# Side-chain preferences of a minibinder against Asp-hemolysin

The target is Asp-hemolysin from Aspergillus, modelled with this sequence: MAYENWISVHITNHTRDKIVKVQNAEVSWGKFYKTGDKDHEISAANVNETTVAIGGSADVSSCGRQDSPSGATGSIELWDNENKICKIVWDCPWGSQPNKFAVVDPHEDYWVQYDGWNRDGAGIGTVNVGIGFHG

The starting design is a helical minibinder of 75 residues: MLTEAQFDELLRLVDTATTPRQLEAAFARFTRAEGDPEVRRELPELFRTAPRAEYAALFRAFLERVRRRERRRRQ

Structure prediction before any mutation:
């Protein structure tokens, strides 16, 4: 029931020599879950263990809570060592309110591209986020 | 189908909630305790077009309405 409100952030690392890490994962509404299994809640600490290998990909997923019409709201940051690449924010509310997805504070040395998110509907969907380095 | 004690506890939870997680717990507690599916379905309809900032107030008013209905049925 509450699992209709969801997002999966599919992160692909297109850099030639940077390992990308997730930091400062937060949810205010809903939960993080193991991708592919919405019943399997994971902690923000577990999400912060996520690394995206050079040329690889990784997923961060969030959904609403069972028995609660709360939707899913949260954020993660993507880091290259000591450089914050960007912050990814989402809001997938219950009901007829539109979904929101944004990449905020992008670092000028990196490019961040994304697509595949739904403004309207119960779920934001799987959002493909590509990361690269200009330098 | 909720008892007076259950209503008291839910109202206290709503009145003291300062985070979304605390409010989510109150929603879930109500949903799991309320046996009437028609009443359970009323809760999500409160929020269908409302901004999240209004959820606590709407839920509180809803709990008072359900409580009044339960009191009338028990007489």
């Amino acid at each position: 029931m509450a699992y209709e409100n969801w997002i999966s952030v599919h992160i692909t690392n297109h850099t030639r020599d940077k390992i990308v890490k997730v930091q400062n994962a937060e949810v205010s509404w809903g939960k993080f879950y193991k991708t592919g299994d919405k019943d399997h809640e994971i902690s923000a600490a577990n999400v912060n263990e996520t690394t995206v290998a050079i040329g690889g990909s990784a997923d961060v997923s969030s959904c609403g809570r069972q028995d609660s019409p709360s939707g899913a709201t949260g954020s993660i940051e993507l880091w290259d060592n000591e450089n914050k690449i960007c912050k990814i924010v989402w809001d997938c509310p219950w009901g007829s309110q539109p979904n929101k997805f944004a990449v905020v504070d992008p670092h000028e040395d990196y490019w961040v591209q994304y697509d595949g998110w739904n403004r309207d509907g119960a779920g934001i969907g799987t959002v493909n986020v590509g990361i690269g380095f200009h330098g | 189908m909720l008892t007076e004690a259950q209503f008291d506890e839910l109202l206290r939870l709503v009145d003291t909630a300062t985070t979304p997680r605390q409010l989510e717990a109150a929603f879930a507690r109500f949903t799991r305790a309320e046996g009437d599916p028609e009443v359970r379905r009323e809760l999500p309809e409160l929020f269908r077009t409302a901004p999240r900032a209004e959820y606590a107030a709407l839920f509180r008013a809803f709990l008072e309405r359900v409580r009044r209905r339960e009191r009338r049925r028990r007489q």

All structures and binding outcomes described here are computational predictions, and none comes from an experiment.

The site consists mostly of loops, with some strand residues alongside. Binder helix 2 lies across target S28 and W29 and the loop from R65 to S70. Helix 3 meets target P69, W94 and S96, while helix 4 faces target W29, D91 and P93. Each trial mutates the current lead, initially the starting design, and is judged against it.

## The target's W29 and R65–S70 loop

Trial 1 introduces A28I, and predicted binding is much stronger. The alanine in helix 2 only grazes target D67, whereas isoleucine rests against both D67 and S68. The larger side chain probably fills space between the helix and this loop. The variant becomes the current lead.

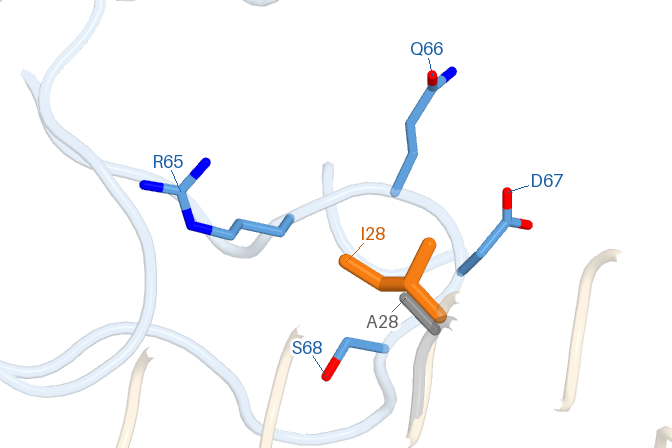
A28I is shown with the old side chain in gray, the new one in orange and target R65, Q66, D67 and S68 in blue. Each close-up shows one of several predicted models, with close polar atoms joined by dashes; the text counts only contacts that most of the models share.

Trial 2 combines P44L with R52K, at a large predicted loss. In the lead, binder P44 in helix 3 touches target M1 and W94. Binder R52 in helix 4 lies against target W29 and P93, hydrogen bonds to T73 and the S70 backbone, and forms a salt bridge with D91. The variant cannot be placed reliably on the target. Lysine keeps the charge but lacks arginine's flat, hydrogen-bonding guanidinium group, although either mutation could be responsible.

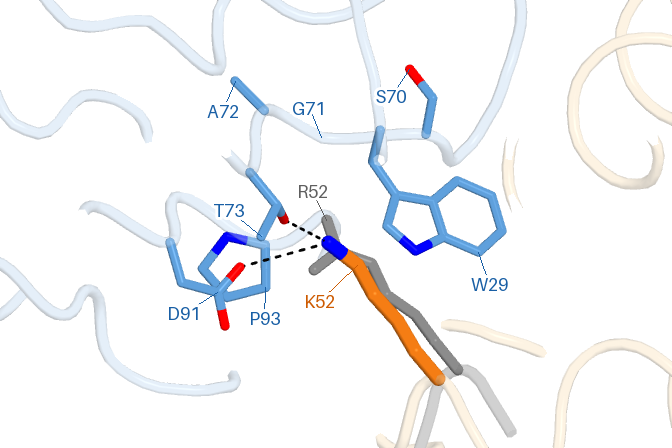
R52K is shown among target residues including W29, S70, T73, D91 and P93.

With P20V in trial 3, predicted binding is much weaker. The proline in helix 2 sits against target S28 and W29, and with valine no dependable binding mode emerges. The residues are similar in size, so the ring's shape or its restraint of the backbone may be what matters.

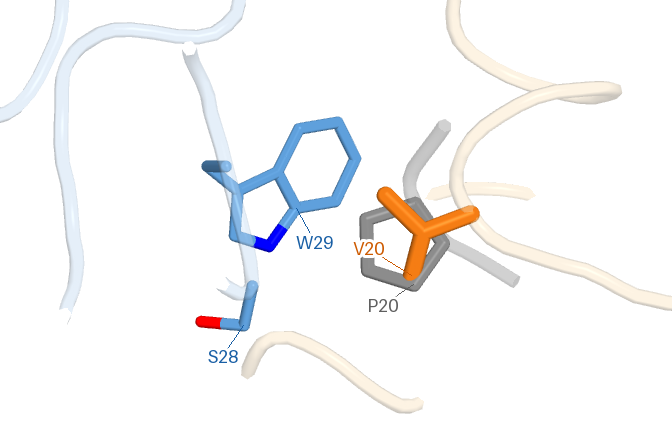
P20V is shown beside target S28 and W29.

Trial 4 makes R40K and L43F in helix 3, and predicted binding is improved. Neither residue at binder position 40 keeps a steady contact with the target. At position 43, leucine scarcely reaches target P69, while phenylalanine packs against it. Elsewhere, binder R21 and L23 gain contacts around target S28 to G30, and binder I28 loses target S68. Aromatic rings pair well with proline, making L43F the likelier cause, though it is not tested alone. Both mutations are carried forward.

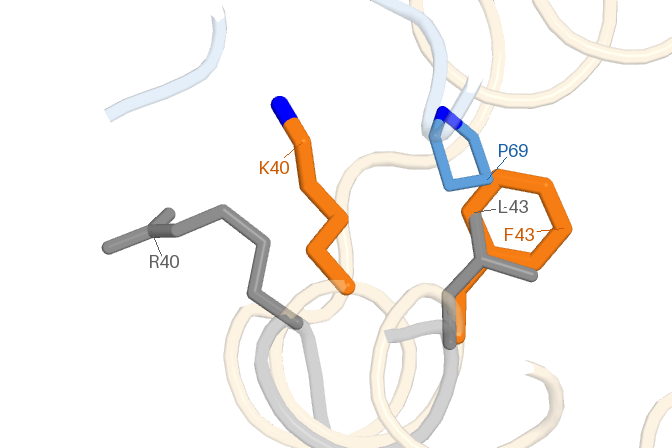
L43F and R40K are shown with target P69.

For F27L with R52P, in trial 5, predicted affinity is far lower. Leucine in helix 2 keeps the phenylalanine's contacts with target W29 and P69. Proline retains target W29 but gives up P93 and all of the arginine's polar bonds. This points toward binder position 52 without clearing F27L.

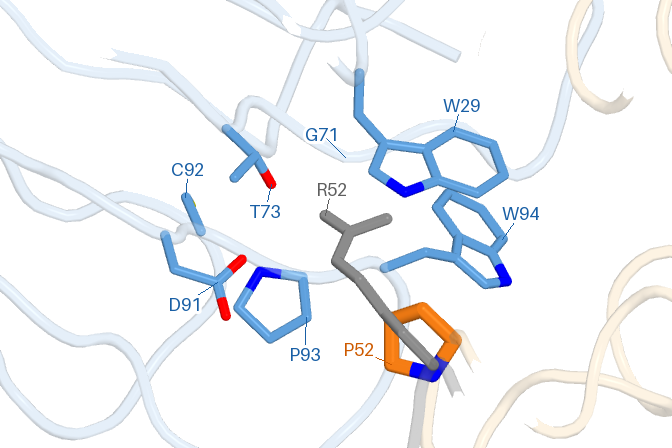
R52P is shown near target W29, T73, D91 and P93.

Trial 6 pairs E24D with F47M, and predicted binding is reduced. Binder E24 in helix 2 forms a salt bridge with target R65 and a hydrogen bond to the G30 backbone. The shorter aspartate loses both, though it still touches target W29 and bonds to S68 and S70. In helix 3, methionine keeps the phenylalanine's contact with target P69. Lost reach at position 24 is a plausible cause, but the missing ring at 47 may contribute.

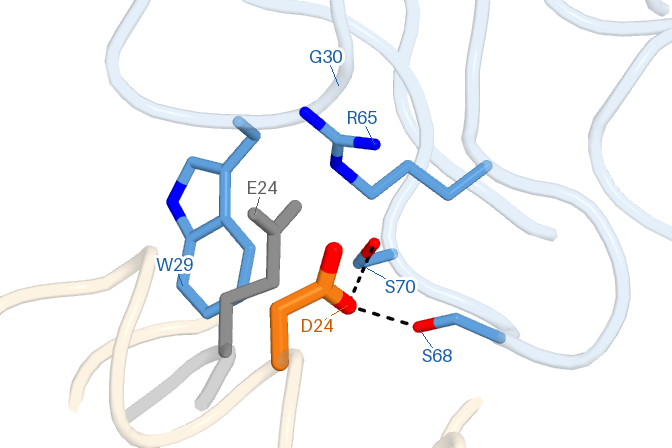
E24D is shown with target W29, G30, R65, S68 and S70.

## The edges at target S96 and D67

R48E, in trial 7, leaves predicted binding essentially unchanged. This helix 3 residue bonds to target S96 through its backbone, which glutamate does too while also touching target G95. That may explain why charge reversal is tolerated here. The lead keeps R48.

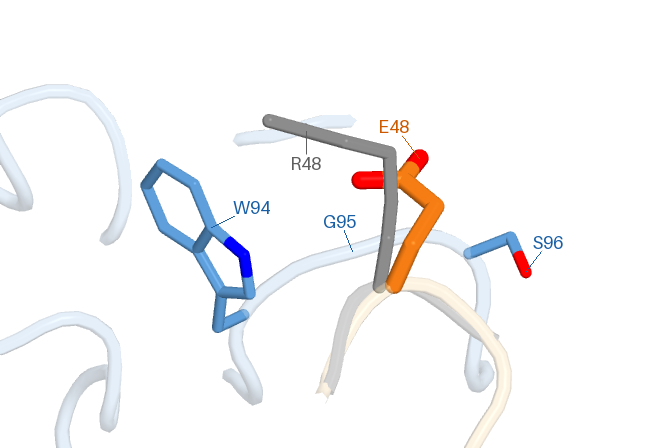
R48E is shown beside target W94, G95 and S96.

Trial 8 brings T31R and T49D, for a predicted gain. In helix 2, arginine stays against target D67 but loses the threonine's hydrogen bond to its backbone. In the binder loop after helix 3, position 49 exchanges a backbone bond to target Q97 for a hydrogen bond to S96. Either this new bond or a positive charge near the acidic target D67 could help. Both mutations enter the current lead.

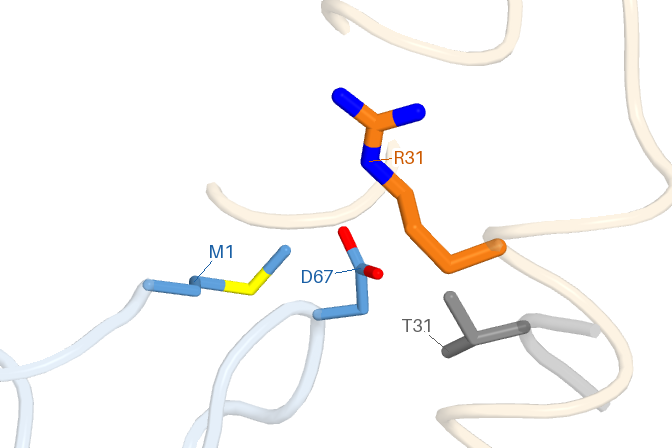
T31R is shown with target M1 and D67.

## The surface around target P69 and D91

The predicted effect of F43Y with R52F, in trial 9, is strongly negative. In the lead, binder F43 touches target M1 and P69, but the variant has no credible docked arrangement. Phenylalanine cannot reproduce the polar bonds of binder R52, a likely cost that obscures any effect of the new hydroxyl at 43.

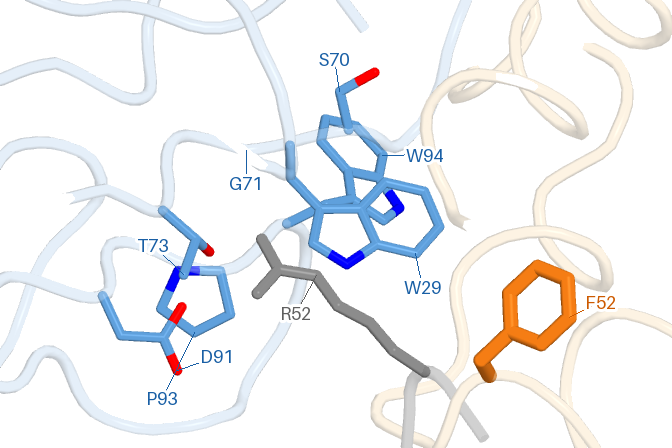
R52F, laid onto the earlier design's pose, is shown with target W29, T73, D91 and P93.

Trial 10 tests F47L with R52Y, and predicted binding is again much weaker. No reliable complex shows whether leucine still covers target P69. Tyrosine can hydrogen bond but offers target D91 no positive charge, which may account for some of the loss.

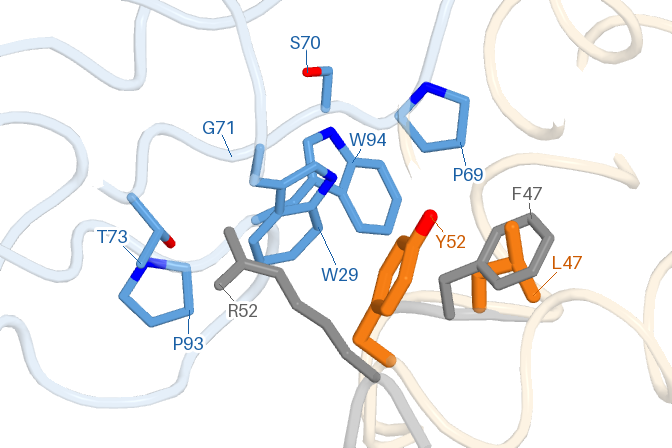
R52Y and F47L are shown near target W29, P69, T73 and P93.

F47I alone, in trial 11, produces a large predicted loss. Isoleucine still touches target P69 and adds W94, so its own contacts do not explain the result. Among other shifts, binder F27, F43 and Y55 lose target S68, M1 and P69, respectively. A β-branched side chain in place of a flat ring may disturb the surrounding packing.

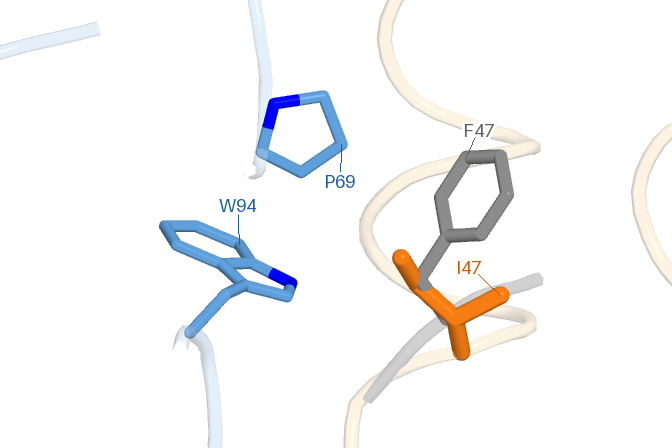
F47I is shown beside target P69 and W94.

Trial 12 applies R48E to the current lead, and this time predicted affinity is lower. As in trial 7, the backbone bonds to target S96 persist and a contact with G95 appears, so the contacts offer no explanation. The binder now carries D49, however, and adjacent negative charges may be unfavorable.

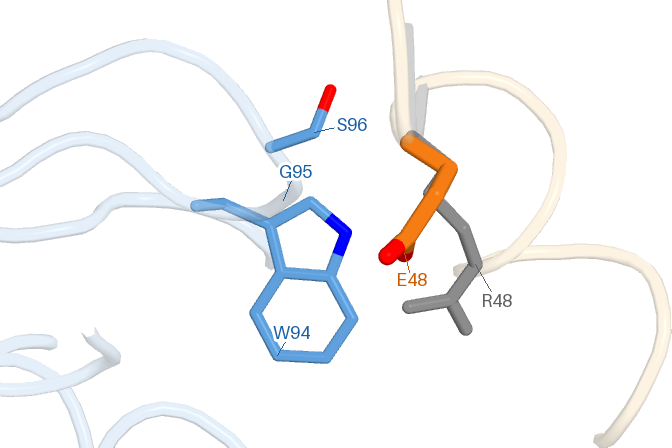
R48E is shown against target W94, G95 and S96.

In trial 13, R31H and P44Y together leave predicted affinity about level. Histidine, like arginine, lies against target D67. Tyrosine keeps target W94, gives up M1, and adds packing with S68 and P69 and a bond to the S68 backbone. Meanwhile binder F27 and I28 lose target S68, so gains and losses may cancel. Neither mutation is kept.

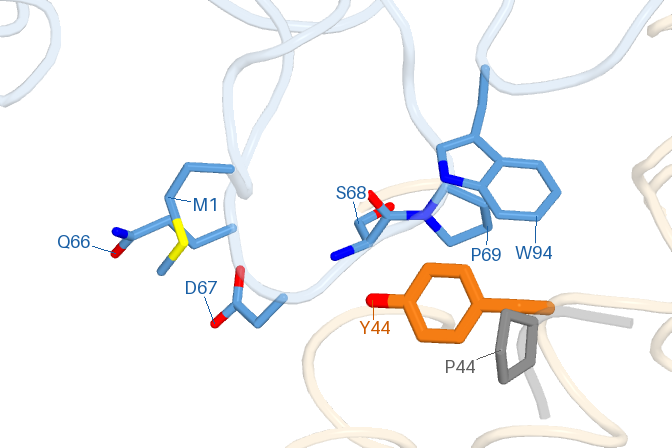
P44Y is shown among target residues including M1, S68, P69 and W94.

Trial 14 makes R52V by itself, and predicted binding is greatly reduced. The binder no longer has a well-defined position on the target. Valine is too short and nonpolar to replace the arginine's bonds to target S70, T73 and D91. With no accompanying mutation, this loss belongs to position 52.

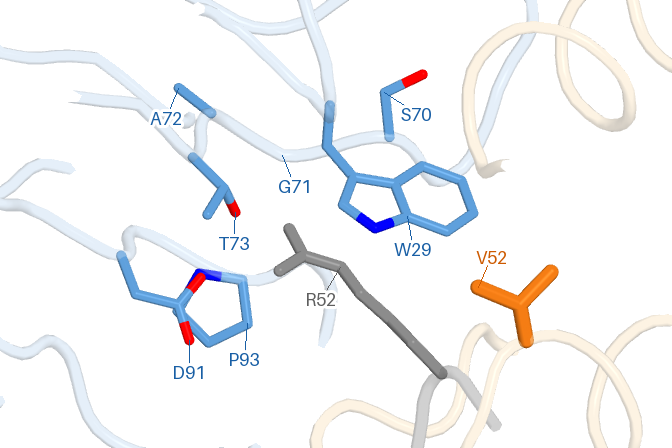
R52V, laid onto the earlier design's pose, is shown with target W29, S70, T73, D91 and P93.

I28L with R52F, in trial 15, gives far lower predicted affinity. In the lead, binder I28 touches target R65, D67 and S68, but the variant's placement is too uncertain to tell whether leucine does. Removal of R52 probably suffices to explain the outcome.

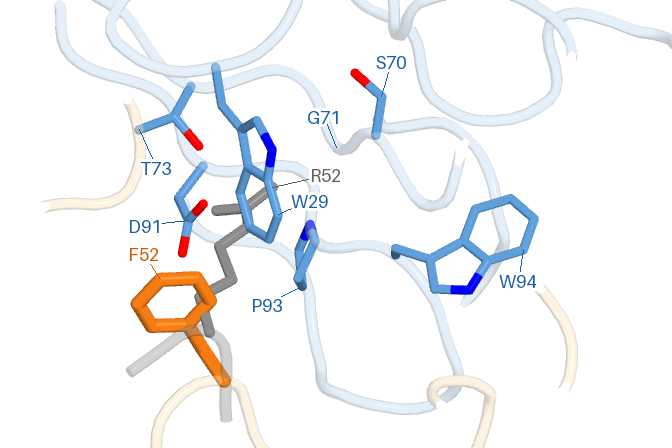
R52F is shown near target W29, S70, D91 and P93.

Trial 16 joins F47Y to R52V, and the predicted loss is large. Again there is no trustworthy complex to inspect. Since R52V does this alone, the trial says little about tyrosine facing target P69.

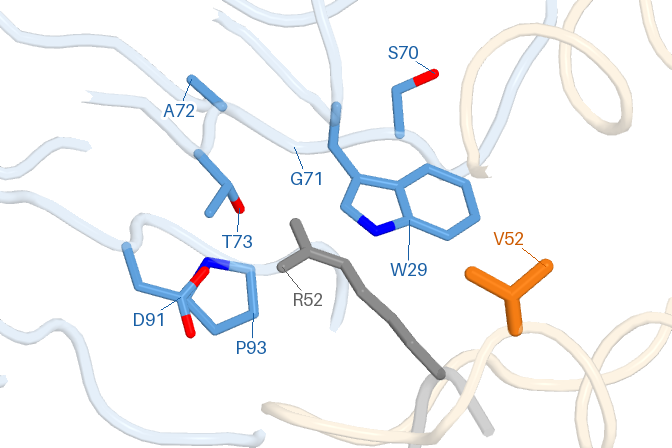
R52V is shown on the earlier design's pose, with target W29, T73, D91 and P93.

With only F47Y, in trial 17, predicted binding is about the same. Tyrosine meets target P69 as phenylalanine does, supporting R52V as the cause of the preceding loss. Set beside F47I, this suggests that position 47 prefers an aromatic ring and has room for a hydroxyl. The lead retains F47.

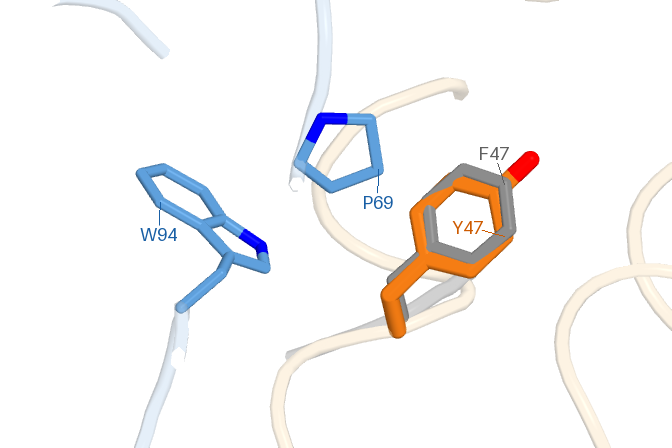
F47Y is shown beside target P69 and W94.

## The flank at target S28 and R65

Trial 18 combines R21K and Y55H, and predicted binding is weaker. Binder R21 in helix 2 lies near the like-charged target R65, whereas lysine touches target V27 and S28 and bonds to the V27 backbone. Binder Y55 in helix 4 covers target W29 and P69, but histidine makes no lasting contact. The lost tyrosine packing is the more plausible cause, though it is not isolated.

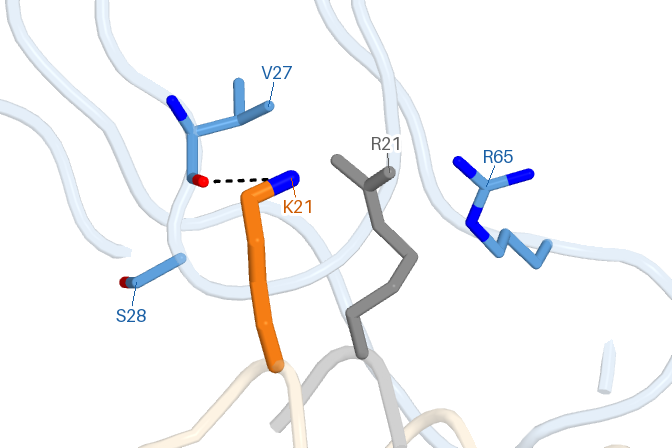
R21K is shown with target V27, S28 and R65.

R21P with R32K, in trial 19, has a roughly neutral predicted effect. Proline removes the positive charge near target R65 and only brushes S28, while lysine in helix 2 loses the arginine's salt bridge to target D67. The changes may offset each other, or both may matter little. The lead stays as it is.

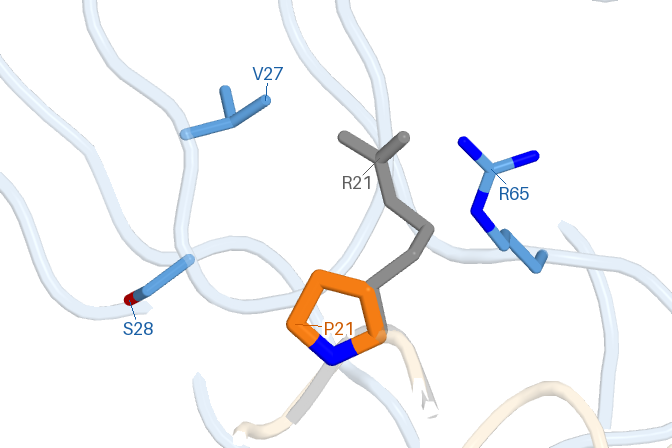
R21P is shown with target V27, S28 and R65.

## The interface as a whole

The best design is the one from trial 8, carrying A28I, T31R, R40K, L43F and T49D. Its complex is modelled with confidence, and its predicted binding is much stronger than that of the starting design.

Its sequence is: MLTEAQFDELLRLVDTATTPRQLEAAFIRFRRAEGDPEVKREFPELFRDAPRAEYAALFRAFLERVRRRERRRRQ

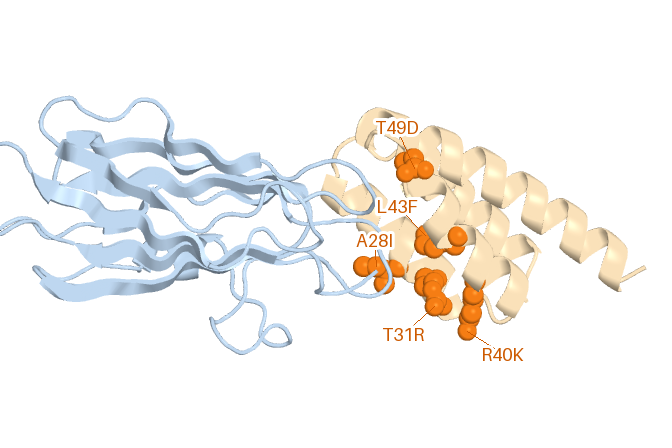
The final complex is shown with the target in pale blue, the binder in pale orange and the side chains that differ from the start as orange spheres.

The predictions favor arginine at binder position 52, where it combines packing against target W29 and P93 with polar bonds to S70, T73 and D91. Every variant lacking it shows a large predicted loss, although only valine is tested alone. They also favor proline at binder position 20 against target S28 and W29, isoleucine over alanine at 28 against target D67 and S68, and phenylalanine or tyrosine at 47 over target P69.

Paired mutations give more tentative support to binder F43 and Y55 as further aromatic cover for target P69, to the reach of binder E24 toward target R65, and to binder R31 with D49 at the edges. Binder positions 21, 31, 32 and 44 accept some substitutions, and extra contacts there do not assure a predicted gain. The models disfavor replacing R52, putting valine at 20 or isoleucine at 47, and placing glutamate at 48 in a binder that already carries R31 and D49.